# Editing an antibody Fv against a cyclin-like domain

The target was a cyclin-like domain-containing protein from Bilateria. Its site combined helical surfaces with adjoining loops.

Target sequence: MAGAQEKWYFTKDQLQNSPSRKCGLDADKELAYRQQAANLIQDMGQRLQVSQLCINTAIVYMHRFYAFHSFTQFHRNAIAAAALFLAAKVEEQPRKLEYVIKVAHVCLHRGEGVNALTSEQYQEQI

Starting Fv: VH: EVQLQQSGAEVVRSGASVKLSCTASGFSITDAYMHWVKQRPEKGLEWIGWINKDGDTKYVPKFQGKATMTADTSSNTAYLQLSSLTSEDTAVYYCNAMFSENGKDVDYWGQGTLVTVSA VL: DIVMTQSQKFMSTSVGDRVSITCKASQNIENFLAWYQQKPGQSPKLMIYSATIRATGVPDRFTGSGSGTDFTLTISNMQSEDLADYFCQQYLITPFTFGAGTKLELK

Co-folded model of the target and the binder:
């Protein structure tokens, strides 16, 4: 459990032929985005009170997604939330999508409050 | 070392205005929502509002018109201006920064500024 | 506005005791609840966020529990340095609101 997150990090050499590189994202930025998404999943998972196993599964899902898709086409914050939502269902610890979105908002916009989400912004994230 | 240093205590006349400052060191205020909180001994803590890196603000309705929050990113300083002061404005005012660090909430508070409103 | 109620204004306790401080929200705030400690002459210090998560550097004897509308801060093995005011705060919806506080006093 403790080492699962570390097993899914990519080296710069592993990133050179990724879909993100083909779309113009340099390797350093792709690595940073992968790390940022993993950190977001960890934080969200703790707030959602899911198991570390569930968190690690979501991180694996995120890394696998970006092995086939570019960060320039699929925003890391949305994919992090989706991966955790899916992992929670798979690990039989489901959370309501609305709750996952609120937790993601708090992780990204600490101190703002979720009422800053407009009805339009909220619907777009759903 | 992370620190929020607030300006010194103020004694001001009723009806006047005062501008309080909160200078950050060890982080950039552009990374946080800067909050202001009022504390009176018998009334506890009252949230005033926040200001973000873009200058957007959110105020509690009762502070709308009373308080004006601004920020200067070049000096890394947030400001709270209080206008038309009355005895009800006598309080300690805190600035507070909240942001994420390594996936955990991080919460820094200034030391507080006492504002005393005299008749 | 969401009203946060701490029904216990004062609590007498002794070193070594287990102390529970309660907080009730006027509507469902899920787990978007923080606990602050404030000692005389000091600014508030974040102890618990997300109802249950300890802030960095907070001793294991502080435990947050609850969700929805009913929340509890528990201090096991109370120490003399834990004598302070404790405030809950909701941070789901602006305006963010605080409880009136619970002051721990030595018995």
């Amino acid at each position: 459990m403790a080492g699962a997150q570390e097993k899914w990090y990519f080296t710069k050499d592993q990133l050179q032929n990724s879909p993100s590189r083909k779309c113009g994202l340099d390797a350093d930025k792709e690595l940073a985005y992968r790390q940022q998404a993993a950190n977001l999943i960890q934080d969200m998972g703790q707030r959602l009170q899911v198991s570390q196993l569930c968190i690690n599964t979501a991180i694996v899902y995120m890394h696998r997604f970006y092995a086939f898709h570019s960060f320039t086409q699929f925003h890391r914050n949305a994919i992090a939330a989706a991966a955790l939502f899916l992992a929670a269902k798979v690990e039989e610890q489901p959370r309501k999508l609305e709750y996952v979105i609120k937790v993601a908002h708090v992780c990204l916009h600490r101190g703002e409050g979720v009422n800053a989400l407009t009805s339009e912004q909220y619907q777009e994230q759903i | 070392e992370v620190q929020l240093q607030q300006s010194g205590a103020e004694v001001v006349r009723s009806g006047a205005s005062v501008k309080l400052s909160c200078t950050a060191s060890g982080f950039s205020i552009t990374d946080a929502y800067m909050h202001w909180v009022k504390q009176r001994p018998e009334k506890g803590l009252e949230w005033i509002g926040w200001i973000n890196k873009d200058g957007d603000t959110k105020y509690v309705p009762k502070f709308q018109g009373k308080a004006t929050m601004t920020a200067d990113t070049s000096s890394n300083t947030a400001y709270l201006q209080l206008s038309s002061l009355t005895s009800e404005d006598t309080a300690v005012y805190y600035c507070n920064a909240m942001f994420s660090e390594n996936g955990k909430d991080v919460d820094y508070w200034g030391q507080g500024t006492l504002v005393t409103v005299s008749a | 506005d969401i009203v946060m109620t701490q029904s216990q204004k004062f609590m007498s306790t002794s070193v070594g005791d287990r102390v529970s401080i309660t907080c009730k929200a006027s509507q469902n705030i899920e787990n978007f609840l923080a606990w602050y400690q404030q000692k005389p002459g000091q600014s508030p210090k974040l102890m618990i966020y997300s109802a249950t998560i300890r802030a960095t550097g907070v001793p294991d004897r502080f435990t947050g529990s609850g969700s929805g509308t009913d929340f509890t801060l528990t201090i096991s093995n109370m120490q003399s340095e834990d004598l302070a005011d404790y405030f809950c705060q909701q941070y789901l919806i602006t305006p963010f609101t605080f409880g009136a506080g619970t002051k721990l006093e030595l018995k």

On the target, the helical part included Asp43, Arg47, Tyr99, Lys102 and Val106, while the loops supplied Gln49 and His109 through Gly113. Numbering runs sequentially along each chain, and antibody residues are marked VH or VL. Every structure and outcome here was computed, and none was measured at the bench.

## Round 1

Changing VH serine 100 to tyrosine and VL phenylalanine 32 to isoleucine scored far below the starting design. VH Ser100 had hydrogen-bonded to target Arg110, and the VL Phe32 ring had covered Tyr99, Lys102, Val103 and Val106. Isoleucine may have been too small for that patch, but no reliable pose emerged to check.

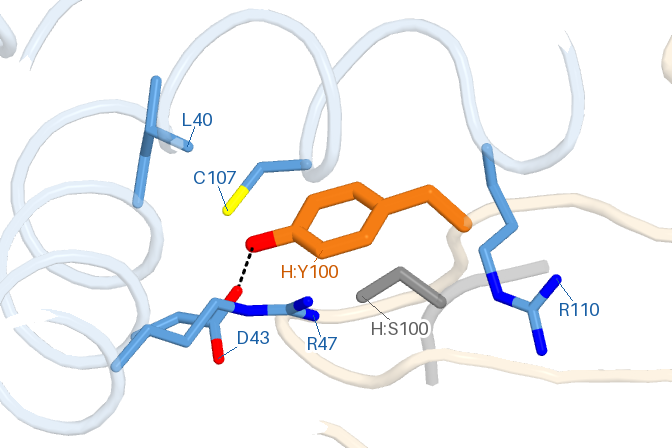
VH serine 100 (gray) to tyrosine (orange), with target residues including Asp43, Arg47 and Arg110 (blue). In every panel, a dashed line is a polar contact in that particular model; some don't hold up in repeat predictions, and the text doesn't count them.

## Round 2

With VH tryptophan 50 to histidine and VL serine 50 to leucine, the modelled interface deteriorated sharply. The tryptophan had lain against target Glu112 and hydrogen-bonded to its backbone, while the serine had bonded to Arg47, which leucine's side chain cannot do. The variant's placement was too uncertain to assign blame.

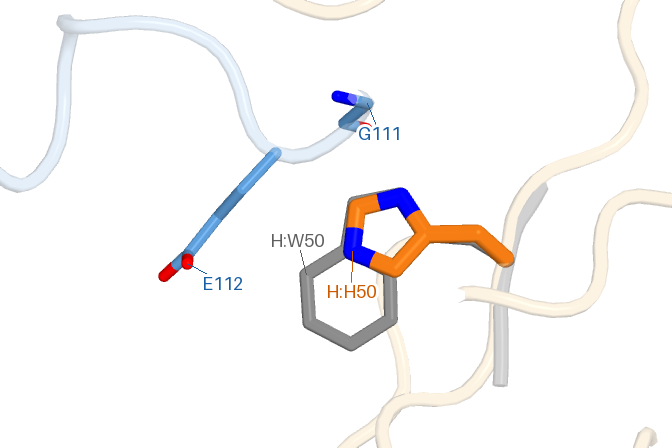
VH tryptophan 50 to histidine, with target Gly111 and Glu112.

## Round 3

VH methionine 98 to phenylalanine and VH serine 100 to asparagine were together expected to hurt. VH Phe98 still touched target Arg110, but VH Asn100 bonded to Asp43 instead of Arg110. VH His35 lost its bond to the Gly111 backbone, and VH Trp50 switched its bond from Glu112 to Gly111, suggesting a shifted target loop.

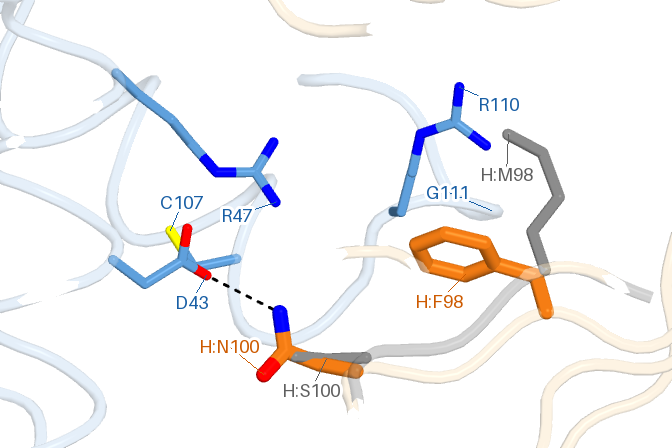
VH serine 100 to asparagine and methionine 98 to phenylalanine, with target Asp43, Arg110 and Gly111.

## Round 4

VH tryptophan 50 to arginine, with VH glycine 103 to lysine, scored below the start. The glycine had only grazed target Asp43 and Gln46. Although both new side chains were positive and replaced residues near target acids, no dependable pose showed them pairing.

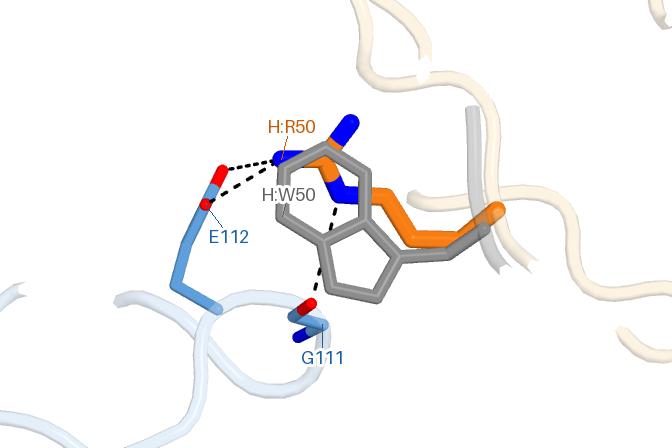
VH tryptophan 50 to arginine, with target Gly111 and Glu112.

## Round 5

The modelled interface deteriorated greatly with VH glycine 103 to arginine and VL leucine 92 to tryptophan. VL Leu92 had rested against target Val114, their backbones hydrogen-bonded. Added bulk at either position might have disturbed the fit, though the complex could not be placed with confidence.

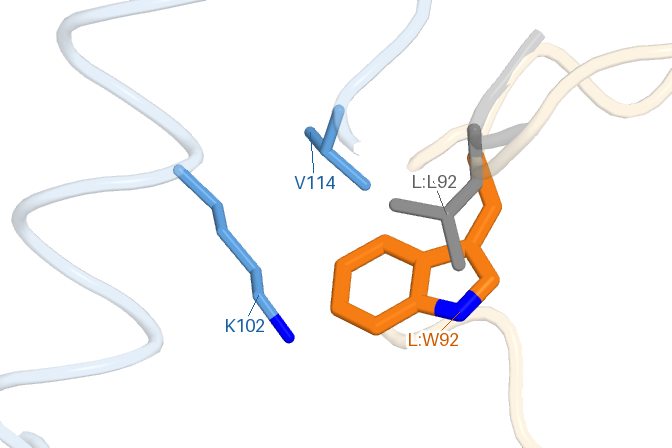
VL leucine 92 to tryptophan, with target Lys102 and Val114.

## Round 6

VH methionine 98 to alanine and VH phenylalanine 99 to methionine scored below the start. Position 98 had packed against target Arg110 and position 99 had bonded to it through the backbone; now both merely brushed it. The bonds from VH His35 to Gly111 and VL Ser50 to Arg47 also disappeared, perhaps because alanine left the loop less supported.

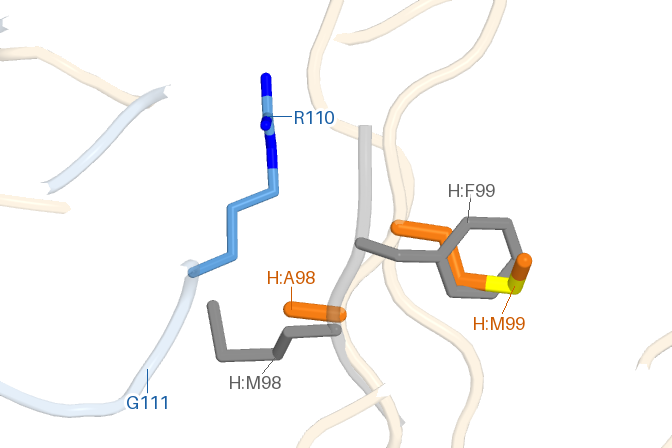
VH methionine 98 to alanine and phenylalanine 99 to methionine, with target Arg110 and Gly111.

## Round 7

With VH phenylalanine 99 to methionine and VH serine 100 to lysine, the modelled interface improved, and both edits were carried forward. VH Met99 kept the backbone bond to target Arg110. VH Lys100 gave up serine's bond to Arg110 but formed a salt bridge with Asp43 and bonded to the Cys107 backbone, despite the like charge of Arg47 nearby. Arg110 gained a backbone bond from VH Val106 and a salt bridge with VH Asp107. Lysine's reach and charge plausibly helped, though it was never tested alone.

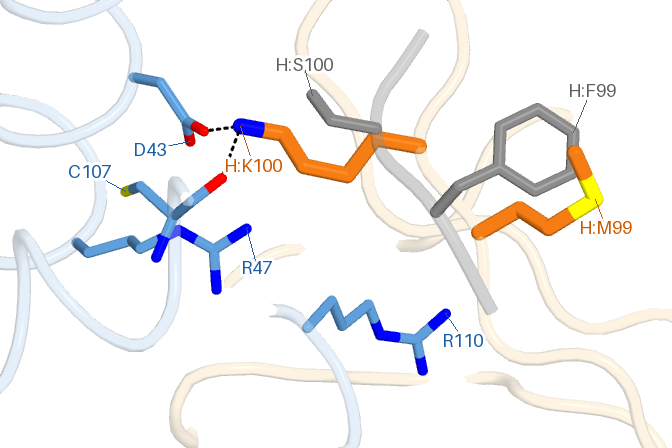
VH serine 100 to lysine and phenylalanine 99 to methionine, with target Asp43, Arg47, Cys107 and Arg110.

## Round 8

VL serine 50 to asparagine and VL tyrosine 91 to leucine scored above the best design so far, and both were kept. The serine had by then simply leaned on target Arg47; the longer amide also bonded to its backbone. VL Leu91 lost tyrosine's contact with Val106, while VL Phe96 gained packing against Glu112. The tyrosine contact was apparently dispensable here.

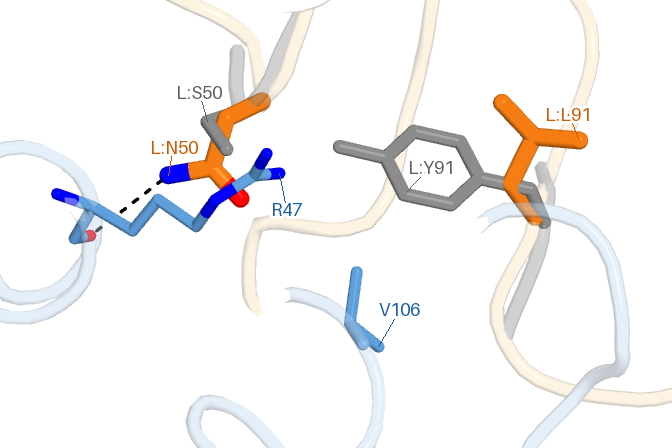
VL serine 50 to asparagine and tyrosine 91 to leucine, with target Arg47 and Val106.

## Round 9

VH methionine 98 to alanine, combined with reverting VL asparagine 50 to serine, was expected to hurt badly. VH Ala98 still touched target Arg110 but no longer Gly111. VL Ser50 bonded to Arg47 without asparagine's packing or backbone bond. These modest losses only partly explained so large a drop.

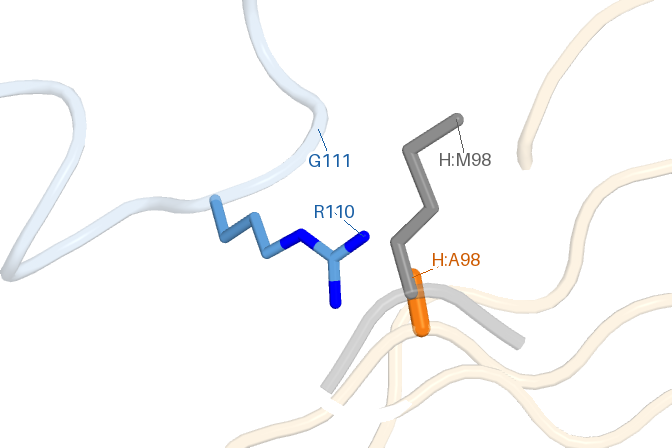
VH methionine 98 to alanine, with target Arg110 and Gly111.

## Round 10

VL glutamate 30 to aspartate and VL threonine 52 to serine scored level with the best design so far and were not kept. The shorter acid preserved both the contact with target Tyr99 and the salt bridge with Lys102. VL Ser52 lost threonine's hydrogen bond to Gln49, at little apparent cost.

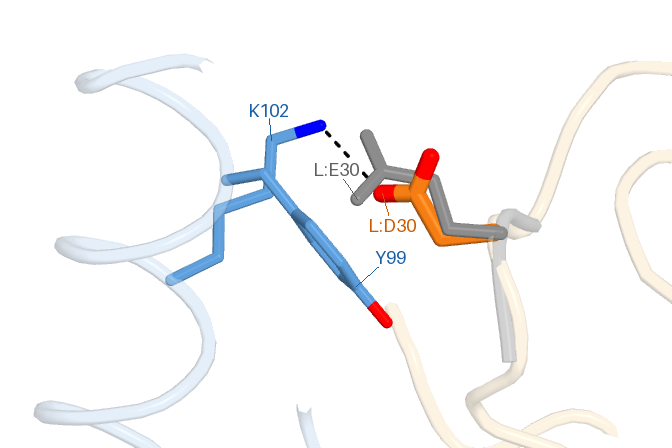
VL glutamate 30 to aspartate, with target Tyr99 and Lys102.

## Round 11

With VH tryptophan 50 to methionine and VL threonine 52 to phenylalanine, the modelled interface deteriorated. Methionine still touched target Glu112 but, lacking the indole NH, lost the bonds to the Gly111 and Glu112 backbone. VL Phe52 traded the Gln49 bond for packing against Arg47 and Gln49. VH Tyr33 gained a bond to His109, but the bonds from VH His35 to Gly111 and VH Lys100 to Cys107 vanished, suggesting a looser hold on the loop.

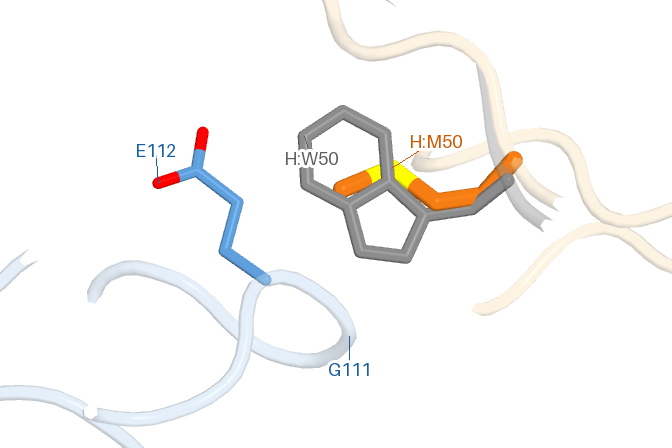
VH tryptophan 50 to methionine, with target Gly111 and Glu112.

## Round 12

VL glutamate 30 to tryptophan and VL asparagine 31 to leucine were expected to help, and both were carried forward. VL Trp30 surrendered the salt bridge with target Lys102 but spread across Glu98, Tyr99 and Lys102. VL Leu31 exchanged a hydrogen bond to Tyr99 for packing against Gln49. Covering the nonpolar parts of these side chains may have been worth more than the polar contacts.

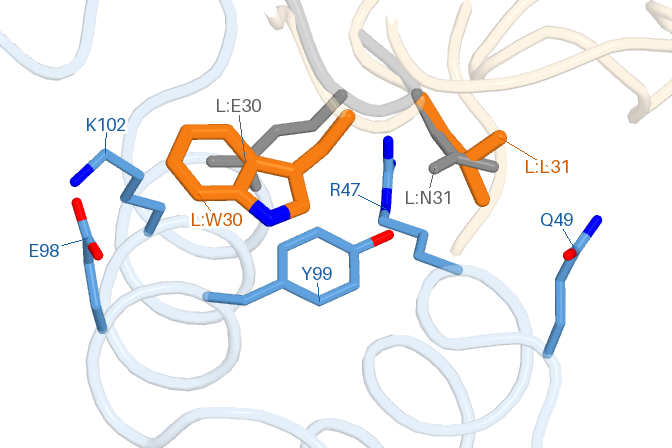
VL glutamate 30 to tryptophan and asparagine 31 to leucine, with target Gln49, Glu98, Tyr99 and Lys102.

## Round 13

VL leucine 31 to phenylalanine and VL threonine 94 to proline scored below the best design so far. Phenylalanine met target Gln49 as leucine had. Proline, with neither a backbone NH nor a hydroxyl, lost threonine's bonds to Asn115, making it the likelier cause. VL Ile93 also left Asn115, and VH Trp50 lost its Gly111 bond.

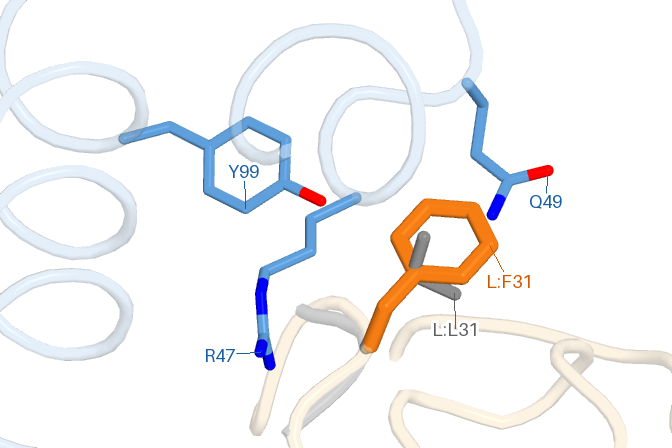
VL leucine 31 to phenylalanine, with target Arg47, Gln49 and Tyr99.

## Round 14

The modelled interface deteriorated steeply with VH aspartate 105 to isoleucine and VL tyrosine 49 to phenylalanine. The aspartate had formed salt bridges with target Arg47 and Arg110, whereas the framework tyrosine hardly reached Arg47. Removing the charge between the arginines probably mattered more, although no trustworthy pose resulted.

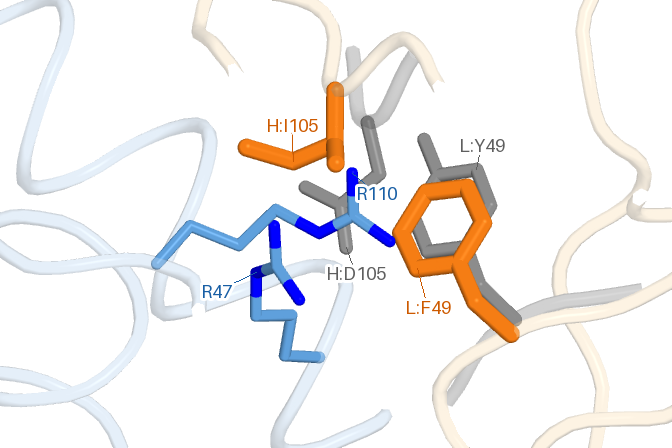
VH aspartate 105 to isoleucine and VL tyrosine 49 to phenylalanine, laid onto the earlier design's pose, with target Arg47 and Arg110.

## Round 15

VH methionine 99 to isoleucine and VL isoleucine 93 to leucine left the modelled interface about as good, and neither was kept. VH Ile99 retained the bond to target Arg110, consistent with its coming from the backbone. VL Leu93 added contact with Val114 to that with Asn115.

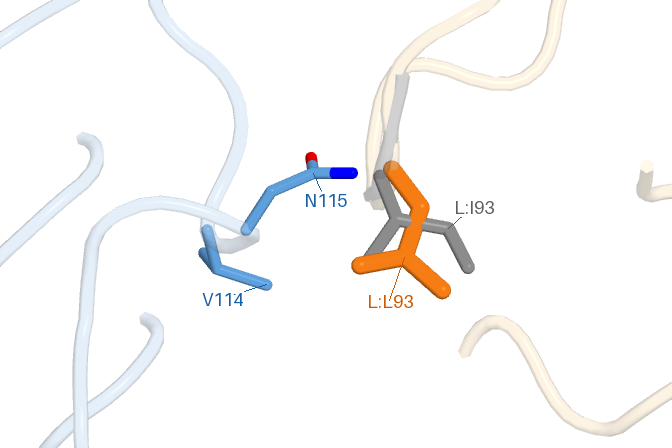
VL isoleucine 93 to leucine, with target Val114 and Asn115.

## Round 16

VH tyrosine 33 to phenylalanine and VH valine 106 to glutamate were expected neither to help nor to hurt, and were set aside. Without the hydroxyl, VH Phe33 lost the bond to target Glu112 but stayed against Gly111 and Glu112 and reached His109. VH Glu106 kept the backbone bond to Arg110 without adding a salt bridge, while VH Lys100 stopped packing against that arginine.

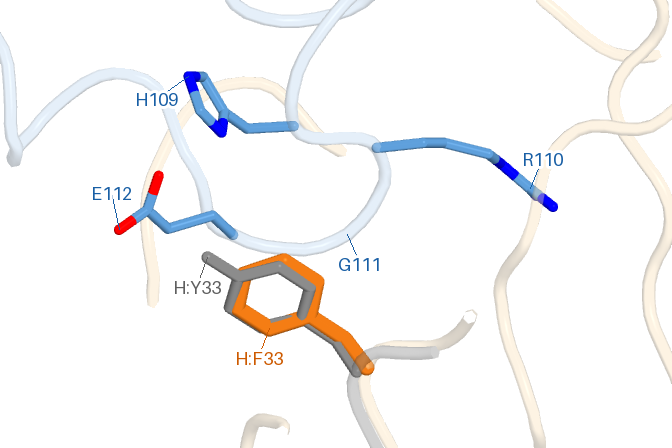
VH tyrosine 33 to phenylalanine, with target His109, Gly111 and Glu112.

## Round 17

VL threonine 52 to serine and VL isoleucine 93 to leucine scored about even with the best design so far, which stood. This time serine's hydroxyl kept the bond to target Gln49. Leucine again touched Val114 as well as Asn115, without evident benefit.

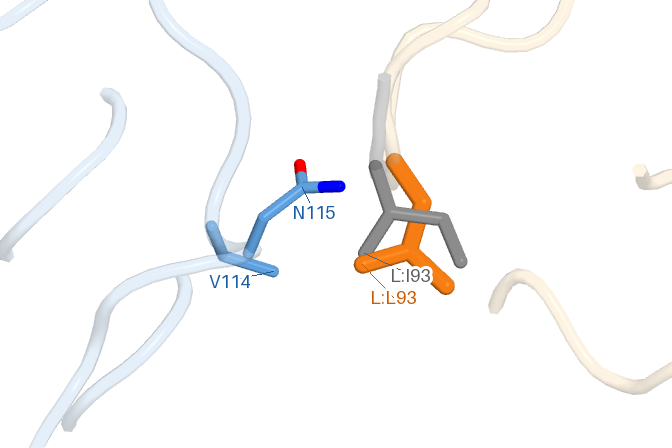
VL isoleucine 93 to leucine, with target Val114 and Asn115.

## The best design and what the target wants

The overall best came from round 12. It carried VH Met99 and Lys100 and VL Trp30, Leu31, Asn50 and Leu91, and scored far above the start, with a confidently predicted interface.

Final Fv: VH: EVQLQQSGAEVVRSGASVKLSCTASGFSITDAYMHWVKQRPEKGLEWIGWINKDGDTKYVPKFQGKATMTADTSSNTAYLQLSSLTSEDTAVYYCNAMMKENGKDVDYWGQGTLVTVSA VL: DIVMTQSQKFMSTSVGDRVSITCKASQNIWLFLAWYQQKPGQSPKLMIYNATIRATGVPDRFTGSGSGTDFTLTISNMQSEDLADYFCQQLLITPFTFGAGTKLELK

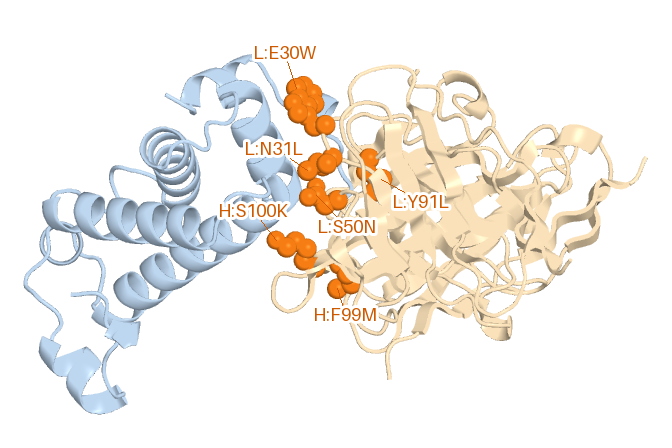
The final complex, with the target in pale blue, the Fv in pale orange and side chains differing from the start as orange spheres.

Because edits came in pairs, individual preferences remain inferences. The predictions favored complementary charges in CDR-H3: VH Asp105 between target Arg47 and Arg110, VH Asp107 beside Arg110, and a long positive side chain at VH 100 reaching Asp43. They favored holding the target's Arg110–Glu112 loop with VH Met98 packing and hydrogen bonds from VH His35 and Trp50.

On the light chain, they favored aromatics at VL 30 and 32 over the target's Tyr99–Lys102 surface, leucine at VL 31 against Gln49, an amide at VL 50 for the Arg47 backbone, and VL Leu92 and Thr94 bonded to Val114 and Asn115. Conservative edits at VH 33 and 99 and VL 52 and 93 were tolerated. The predictions argued against replacing VH Trp50, Met98 or Asp105, putting long basic residues at VH 103, shrinking VL Phe32, enlarging VL Leu92, or placing proline at VL 94.